# Nanobody design review: TonB C-terminal domain-containing protein from Rhodothermales

Target sequence: MRPVLLALLFVPIVAAQTPSDPPPQADVEDDFWCYHEVQPDLVGGLAALQAAVAYPEDARAEGVEGQVIVQFLVEPDGSITEASVLRSPDERLSAAALHAVRQMTFTPGEQRGRPVVVRFAVPVTFRL

Starting nanobody, numbered sequentially like the target: EVQLVESGGGLVQAGGSLRLSCVASGITISRFGFAWYRQPPGNERDWVATISPKKPNYADSVKGRFTVSRDNAKNTLYLQMNSLEPEDTATYYCWDVIRKIWGQGTLVTVSS

Modelled complex:
Amino acid sequence: MRPVLLALLFVPIVAAQTPSDPPPQADVEDDFWCYHEVQPDLVGGLAALQAAVAYPEDARAEGVEGQVIVQFLVEPDGSITEASVLRSPDERLSAAALHAVRQMTFTPGEQRGRPVVVRFAVPVTFRL
Amino acid sequence: EVQLVESGGGLVQAGGSLRLSCVASGITISRFGFAWYRQPPGNERDWVATISPKKPNYADSVKGRFTVSRDNAKNTLYLQMNSLEPEDTATYYCWDVIRKIWGQGTLVTVSS
């Protein structure tokens, strides 16, 4: 059902196979065997994100619109850590977007059938 | 090995309430995220609510009427549904976020 990513990583699984672990585990990338990389997916999709977004009243009153890009790590248990704003038109929208994203749950990314930490980013759109 | 079994569905009149249960086996529910979905007759499966260790999240169509909770001692998830409307008629499923396992579903019919 999902598209299979073309990244073929043959490196044997090293104990630290996540981007948030101690110094980058480049050894995750060097291997000879094929595996399927599964990307995280947002539980409830856009509906879940929209339901969690609270448009700041002062920003709404001023007609401030735009898109906030939030990046984060999706943990093996589907939770989110290290959420931060990459791009935003307004800091009030940034705060609202961070609050909404932190409430989200993702299906975890997978490597060789095992949940792994994955860096991910989503746009949070504020439109009147 | 991991199983989710929903129960508590049935026929209820509009304005009524119903509590669905989802009993989990093969996993401990306290540490993981789960979701409730529903499939109205002849339609696609729609997201209803997510329950995680942090804060529950609800679809706009059910916010304020439905509440998710868990009883860790019984390894059971709940969906409390109040102020039911005919549009809430659907088969309700619980879903394990990590293992992507669905329950078998329980039918809720809300009569006008």

Every structure and effect described here is a prediction, and no binding measurements are involved.

## p.Tyr58Phe

The replacement p.Tyr58Phe in CDR2 is expected to make no real difference. Either ring only grazes Ala51 on a target helix, so the tyrosine hydroxyl seems to contribute little. The starting nanobody remains the template, the best design so far and the basis for the next candidate.

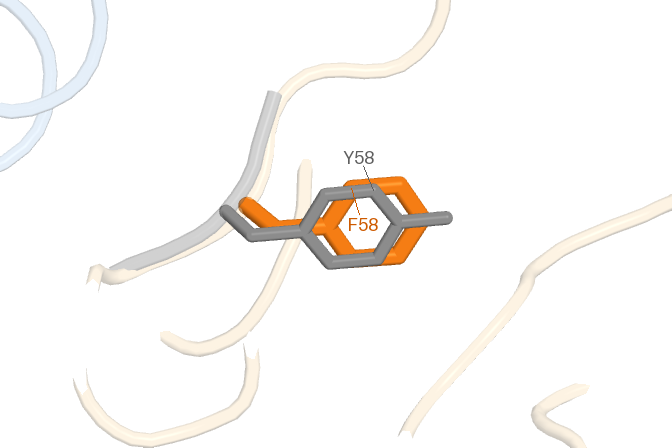
Close-up of p.Tyr58Phe, with the old side chain gray and the new one orange; target residues, blue in these views, are too distant to be drawn here. Dashes in these pictures mark polar contacts in a single prediction; the text goes by what most predictions agree on, which may be fewer bonds.

## p.Ala35Thr

In CDR1, p.Ala35Thr is expected to hurt badly. Ala35 lightly touches Val43 in a target loop, whereas the threonine candidate cannot be placed reliably on the target. A branched, polar side chain may not fit the space a methyl group occupies, and alanine stays.

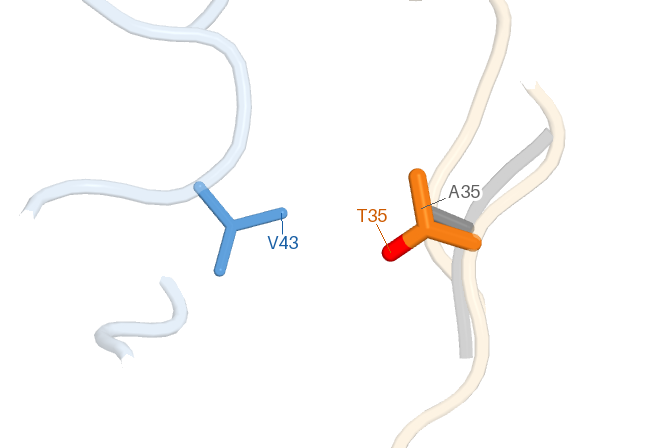
Close-up of p.Ala35Thr with target Val43.

## p.Lys55Leu/p.Asn57Phe/p.Trp95Leu

Together, p.Lys55Leu/p.Asn57Phe/p.Trp95Leu are expected to hurt severely. In the template's CDR2, Lys55 brushes target Gln103 and Asn57 hydrogen-bonds to the backbone of target Ala48, while Trp95 in CDR3 rests against target Val43 and Thr107. The candidate has no trustworthy bound model. Phenylalanine cannot make the asparagine's bond, and leucine offers less surface than tryptophan, but the damage cannot be assigned to one replacement. None is kept.

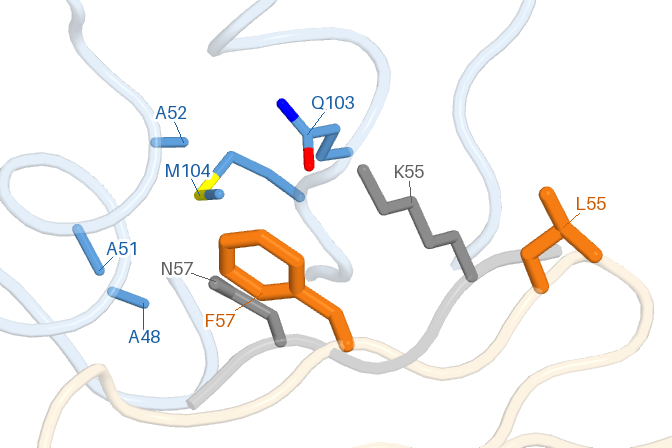
Close-up of p.Asn57Phe and p.Lys55Leu with target Ala48, Ala51, Ala52, Gln103 and Met104.

## p.Ser52Tyr/p.Ile98Met/p.Lys100Pro

The combination p.Ser52Tyr/p.Ile98Met/p.Lys100Pro is expected to hurt greatly and is dropped. Ser52 in CDR2 just reaches target Thr105. In CDR3, Ile98 sits against target Asp77 and Pro108, and Lys100 lies along target Thr107 and forms a salt bridge with Glu110. No dependable complex emerges for the candidate. Added bulk at 52, a more flexible side chain at 98 and a lost charge at 100 are all possible causes.

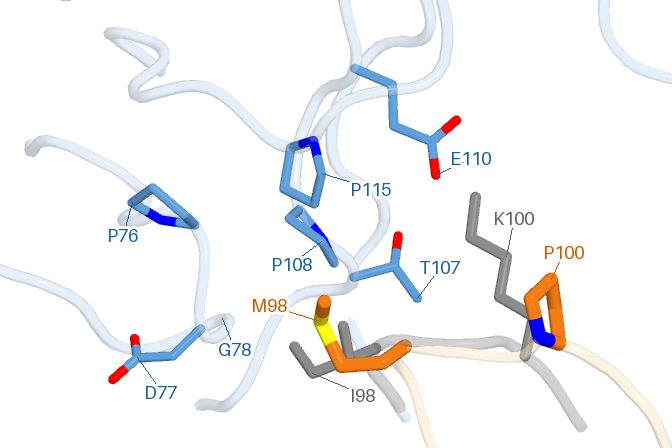
Close-up of p.Ile98Met and p.Lys100Pro, overlaid on the template's pose, with target Asp77, Thr107, Pro108 and Glu110.

## p.Ser52Tyr

On its own, p.Ser52Tyr is expected to hurt heavily. Serine's light touch on target Thr105 gives way to an unresolved binding position, plausibly because the ring is too large for this spot. This replacement would be enough to account for the previous result, although that does not clear its partners. The template is unchanged.

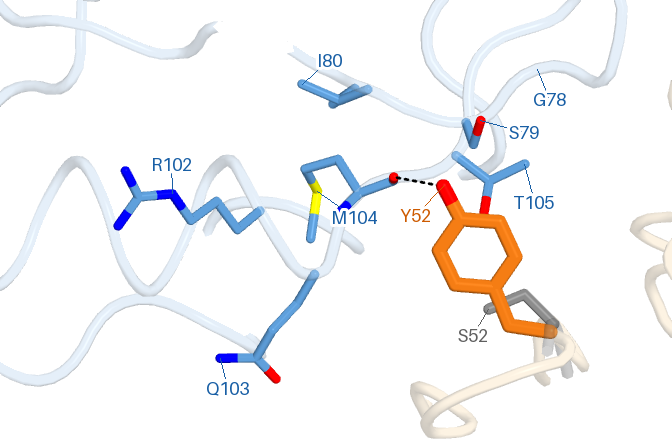
Close-up of p.Ser52Tyr with target Gly78 to Ile80 and Arg102 to Thr105.

## p.Thr50Trp

With p.Thr50Trp, the change is expected to hurt a great deal. Thr50 in CDR2 fits against target Thr105, and with tryptophan there the nanobody finds no convincing placement. The indole probably needs more room than the target loop leaves, so threonine is retained.

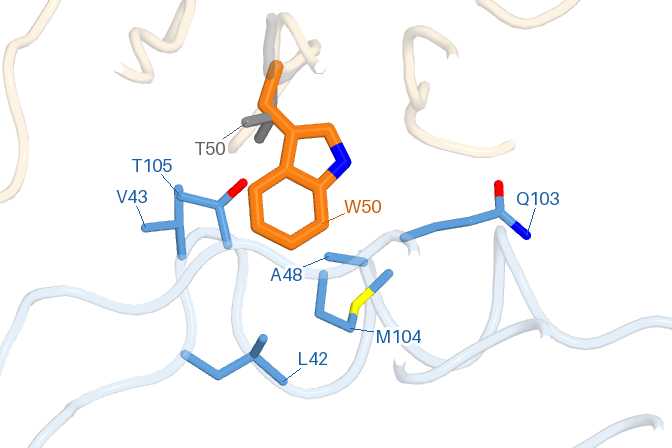
Close-up of p.Thr50Trp, overlaid on the template's pose, with target Val43, Ala48, Met104 and Thr105.

## p.Lys100Leu

The CDR3 replacement p.Lys100Leu is expected to hurt sharply, and it is set aside. Leucine could in principle mimic the hydrocarbon stem that Lys100 lays against target Thr107, but it cannot pair with Glu110. No reliable complex is obtained, which suggests that nonpolar contact is insufficient here.

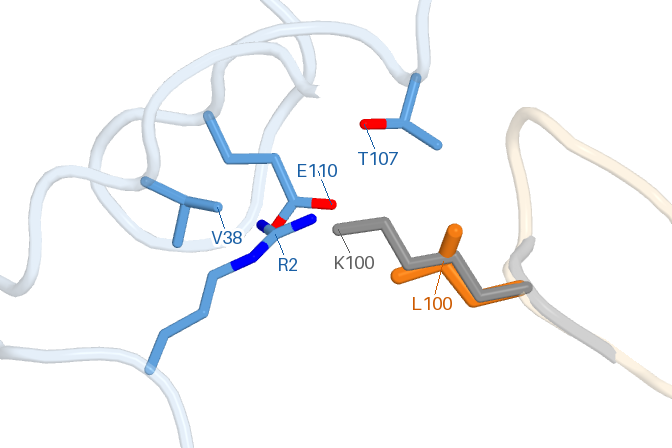
Close-up of p.Lys100Leu, overlaid on the template's pose, with target Arg2, Val38, Thr107 and Glu110.

## p.Ser52Asn

The replacement p.Ser52Asn is expected to help. Where serine only skims target Thr105, asparagine forms a hydrogen bond with it. The amide reaches a little farther and can both donate and accept, which seems to suit this polar loop residue without bringing the bulk of a ring. This candidate becomes the template.

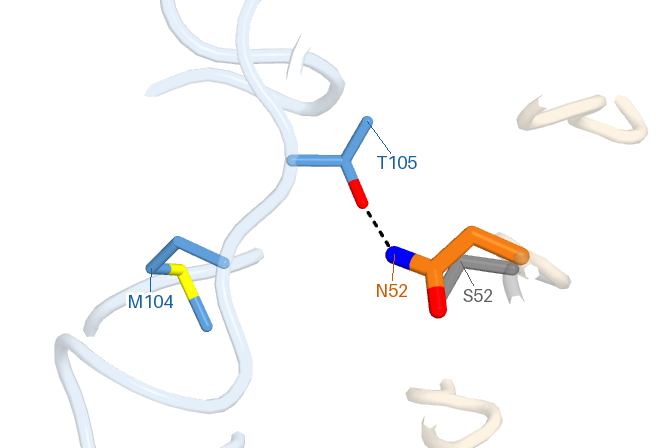
Close-up of p.Ser52Asn with target Met104 and Thr105.

## p.Gly33Ser

In CDR1, p.Gly33Ser is expected to leave things about even. Glycine makes no consistent contact, while serine lightly meets target Asp77 and Thr105. Elsewhere, binder Asn57 loses its hydrogen bond to the target's Ala48 backbone, so a gain and a loss may cancel. The template keeps glycine.

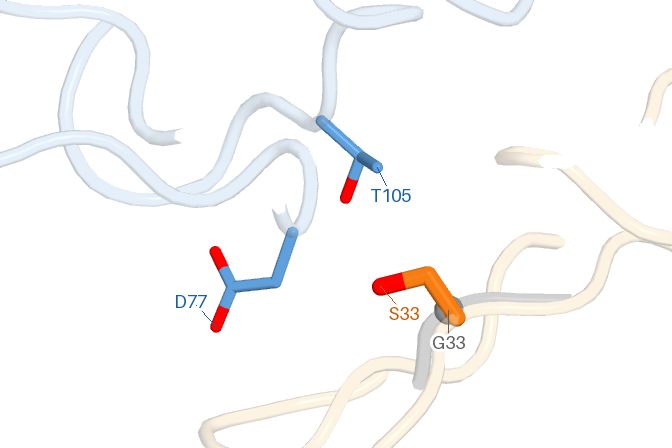
Close-up of p.Gly33Ser with target Asp77 and Thr105.

## p.Asn57Asp/p.Lys100Pro

The pair p.Asn57Asp/p.Lys100Pro is expected to hurt badly and is discarded. The template's Asn57 bonds to the target's Ala48 backbone, and its Lys100 engages target Thr107 and Glu110; the candidate's position on the target is uncertain. Aspartate lacks the amide donor, and proline removes the positive charge while constraining the CDR3 backbone. The earlier leucine result casts suspicion on position 100, but neither replacement is isolated.

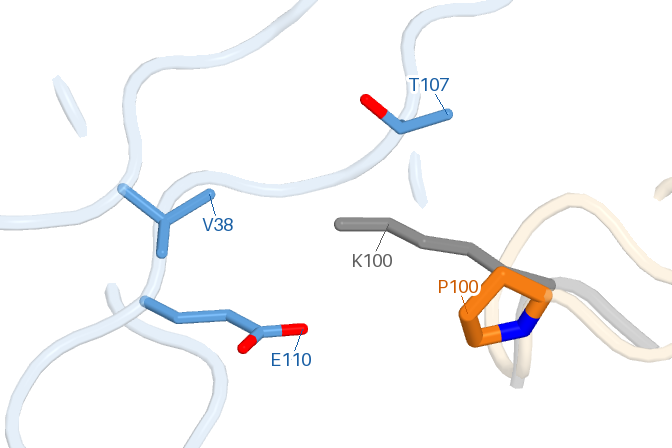
Close-up of p.Lys100Pro, overlaid on the template's pose, with target Val38, Thr107 and Glu110.

## p.Lys55Asn/p.Ile98Ala

Combined, p.Lys55Asn/p.Ile98Ala are expected to have little net effect. Lys55 grazes target Gln103, and asparagine stays similarly loose beside Arg102 and Gln103. At 98, isoleucine's close fit against target Asp77 and Pro108 shrinks to alanine's faint contact with Pro76 and Pro108. Both replacements could be neutral, or they could offset each other. The template stands.

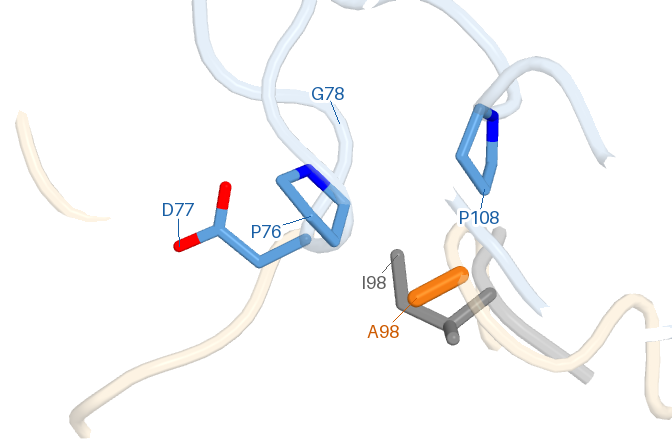
Close-up of p.Ile98Ala with target Pro76, Asp77, Gly78 and Pro108.

## p.Lys100Leu

On the template carrying Asn52, p.Lys100Leu is again expected to hurt severely. Lysine's contact with target Thr107 and salt bridge to Glu110 give way to a complex that cannot be modelled with confidence. The added hydrogen bond in CDR2 apparently does not compensate, and lysine stays.

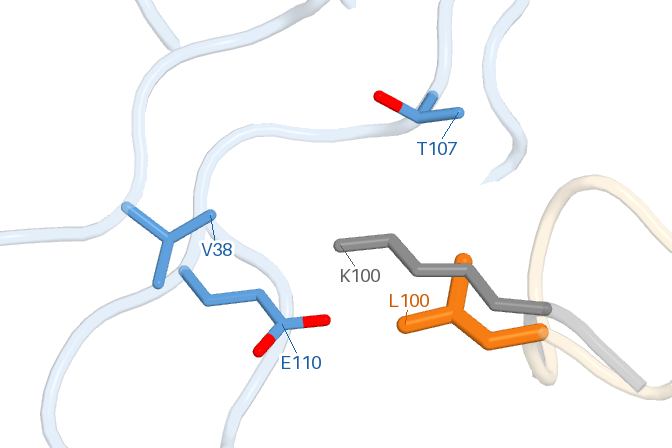
Close-up of p.Lys100Leu, overlaid on the template's pose, with target Val38, Thr107 and Glu110.

## p.Gly33Ser/p.Ile98Val

The pair p.Gly33Ser/p.Ile98Val is expected to help. Ser33 adds a slight touch on target Thr105 that glycine lacks, and Val98 preserves isoleucine's fit against target Asp77 and Pro108 with one carbon fewer. Binder Asn57 again loses its bond to the target's Ala48 backbone.

Serine alone is neutral on the same template, which points to valine or to the combination, though the contacts do not show why. Both replacements enter the template.

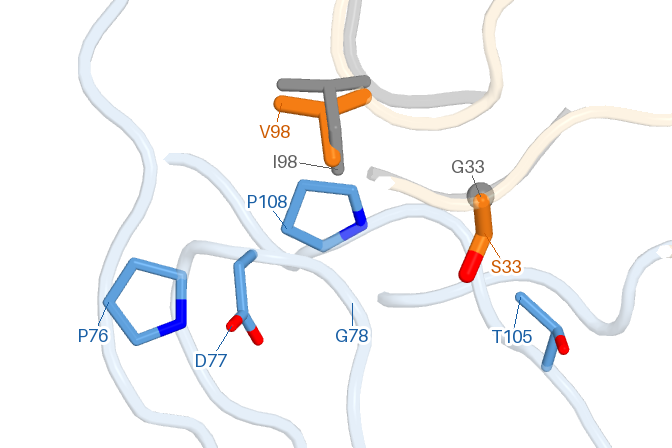
Close-up of p.Ile98Val and p.Gly33Ser with target Asp77, Thr105 and Pro108.

## p.Val97Tyr/p.Lys100His

In CDR3, p.Val97Tyr/p.Lys100His are expected to hurt greatly. Val97 nestles among target Val43, Thr105 and Thr107, where tyrosine may be too large. Histidine is shorter than Lys100 and mostly uncharged at neutral pH, making it a doubtful substitute against target Thr107 and Glu110. The candidate yields no credible bound arrangement, and either replacement could be responsible. Neither is carried forward.

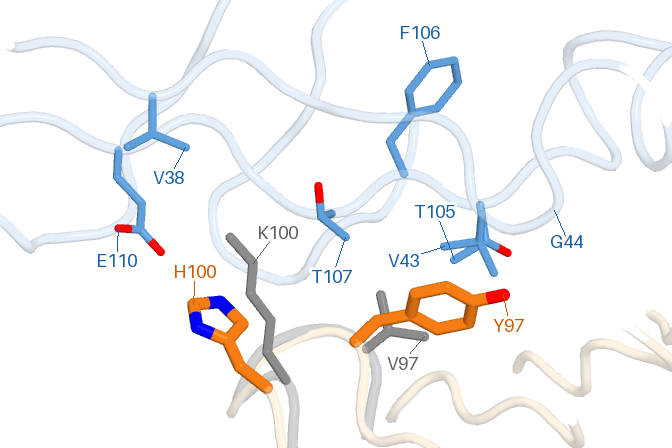
Close-up of p.Val97Tyr and p.Lys100His, overlaid on the template's pose, with target Val43, Thr105, Thr107 and Glu110.

## p.Asn52Phe

The replacement p.Asn52Phe is expected to hurt heavily. Asparagine's hydrogen bond to target Thr105 disappears, the ring finds no lasting contact, and binder Thr50 also loses its fit against Thr105. Binder Tyr37 and Asn57 regain backbone bonds to target Gly44 and Ala48, respectively, but these do not rescue the candidate. As with tyrosine, an aromatic ring seems ill suited to position 52, and asparagine remains.

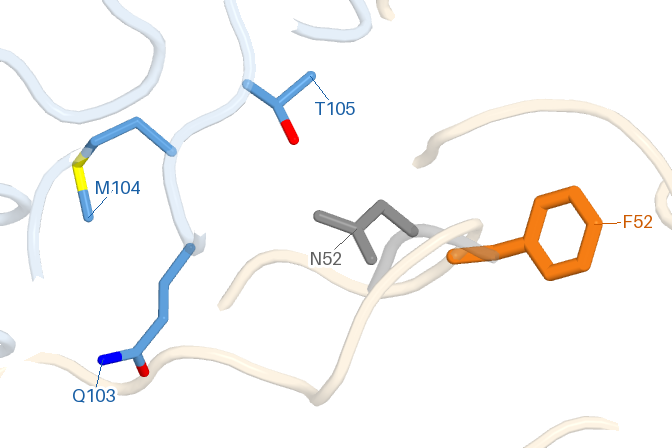
Close-up of p.Asn52Phe with target Gln103, Met104 and Thr105.

## p.Lys55Asn

Made alone, p.Lys55Asn is expected to help, and it joins the template. Lysine barely reaches target Gln103 at the end of a helix, whereas asparagine settles against it and hydrogen-bonds to its backbone. That short, directional contact seems to outweigh the loss of packing between framework Trp47 and target Ala47. The earlier neutral result with Asn55 may reflect the accompanying Ala98 or the different template.

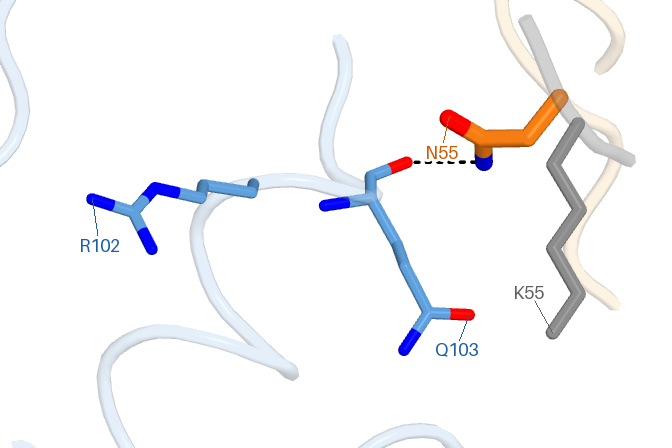
Close-up of p.Lys55Asn with target Arg102 and Gln103.

## p.Pro56Ile/p.Asn57Tyr

In CDR2, p.Pro56Ile/p.Asn57Tyr are expected to hurt. Pro56 brushes target Gln103, a contact isoleucine does not sustain. Asn57 by now only skims target Gln103 and Met104, while tyrosine lies against Ala48, Gln103 and Met104 and bonds to the Thr105 backbone. Binder Trp47 also recovers its contact with target Ala47.

This richer interface does not explain the decline. Proline may be needed to shape the loop, but that is untested. The template is retained.

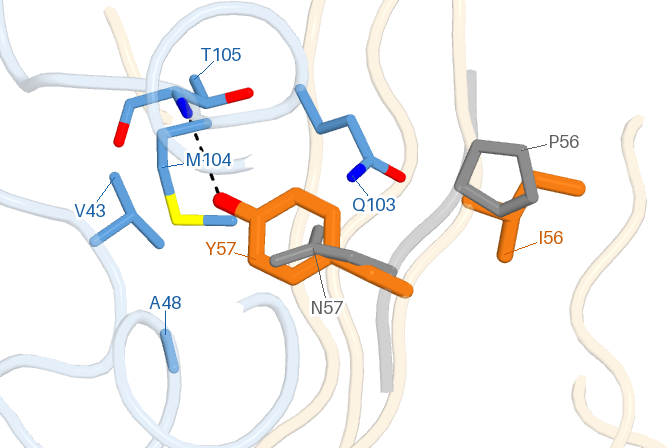
Close-up of p.Asn57Tyr and p.Pro56Ile with target Ala48, Gln103, Met104 and Thr105.

## p.Thr50Ala/p.Tyr58Lys/p.Ala59Val

The CDR2 set p.Thr50Ala/p.Tyr58Lys/p.Ala59Val is expected to help. Ala50 only grazes target Val43 and Thr105, against which threonine fits closely. Position 58 stays peripheral, trading a light touch on target Ala51 for one on Gln103. Ala59 hardly reaches target Ala51, but valine sits against Ala51, Ala52 and Gln103, a sensible match for an alanine-rich helical surface.

Other contacts shift too. Binder Ser33 gains a hydrogen bond to the target's Asp77 backbone, Trp47 meets target Val43, and Asn52 meets target Ser79. Binder Asn55 gives up its bond and packing with target Gln103, and Asp60 loses its packing with target Ala51. The nanobody seems to reseat itself, so no single replacement can take the credit. All three pass into the template.

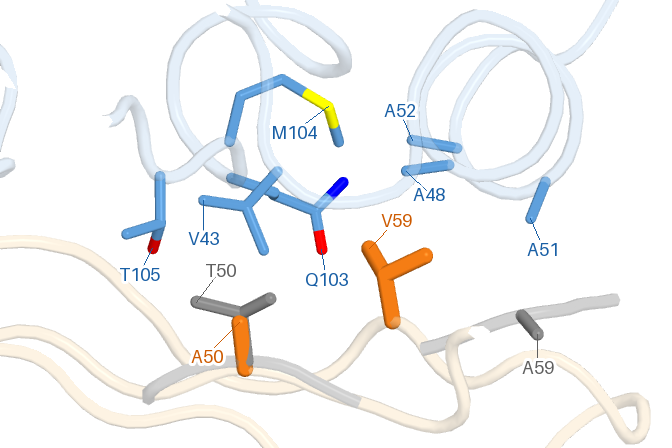
Close-up of p.Ala59Val and p.Thr50Ala, with the old binder overlaid on the new pose, showing target Val43, Ala51, Ala52, Gln103 and Thr105.

## p.Phe32Met/p.Asn52Gln

Together, p.Phe32Met/p.Asn52Gln are expected to hurt. Position 32 in CDR1 just touches target Asp77 with either side chain. Like Asn52, glutamine contacts target Ser79 and bonds to the Met104 backbone, but it merely rests against Thr105 instead of hydrogen-bonding to it. Binder Asn55 gains a bond to the target's Arg102 backbone, and Asn57 settles against target Gln103, without making up the difference. The longer amide may be out of register, although a cost from Met32 cannot be excluded. Neither replacement is kept.

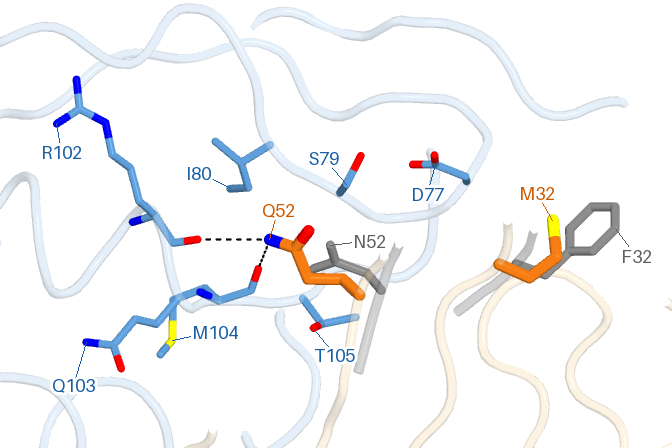
Close-up of p.Asn52Gln and p.Phe32Met with target Asp77, Ser79, Met104 and Thr105.

## The resulting design

The best design carries p.Gly33Ser/p.Thr50Ala/p.Ser52Asn/p.Lys55Asn/p.Tyr58Lys/p.Ala59Val/p.Ile98Val. It is predicted to be far better than the starting nanobody, and its interface is modelled with confidence.

Final sequence: EVQLVESGGGLVQAGGSLRLSCVASGITISRFSFAWYRQPPGNERDWVAAINPKNPNKVDSVKGRFTVSRDNAKNTLYLQMNSLEPEDTATYYCWDVVRKIWGQGTLVTVSS

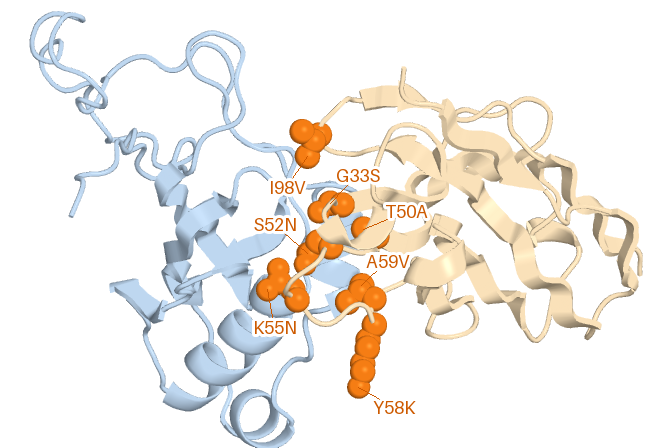
The whole final complex, with the target pale blue, the binder pale orange and the side chains that differ from the start as orange spheres.

## What the predictions favor against this target

The predictions favor nonpolar cover for the target's Val43, Thr105, Thr107 and Pro108 loop surface. In the final model, binder Trp95 and Val97 lie over Val43 and Thr107, with Val97 also reaching Thr105, and Val98 rests against Asp77 and Pro108. Binder Trp47 covers target Val43, Gly44 and Ala48, while the compact, branched Val59 meets the helices at Ala51, Ala52 and Gln103.

Short polar side chains are favored between target Asp77 and Thr105. Binder Asn52 has the clearest support, bonding to target Thr105 and the Met104 backbone. Binder Ser33 bonds to the backbone of target Asp77, and Asn55 ends up bonded to that of Ile80. Binder Pro53 also lies against Asp77, and Lys54 forms a salt bridge with it while stretching along the target strand at Ser79 and Thr81.

Lysine is favored at binder position 100, since every candidate that replaces it fares much worse. Its salt bridge to target Glu110 is a plausible reason, although the final model shows only the contact with Thr107.

The predictions argue against aromatic rings at binder position 52, tryptophan at 50, threonine at 35 and leucine at 100. Tyrosine at 97, leucine at 95 and isoleucine at 56 appear only in unfavorable combinations, so they call for caution but are not individually ruled out. Extra contacts are not enough in themselves, and the predicted gains here mostly involve small or medium side chains that preserve or refine the fit.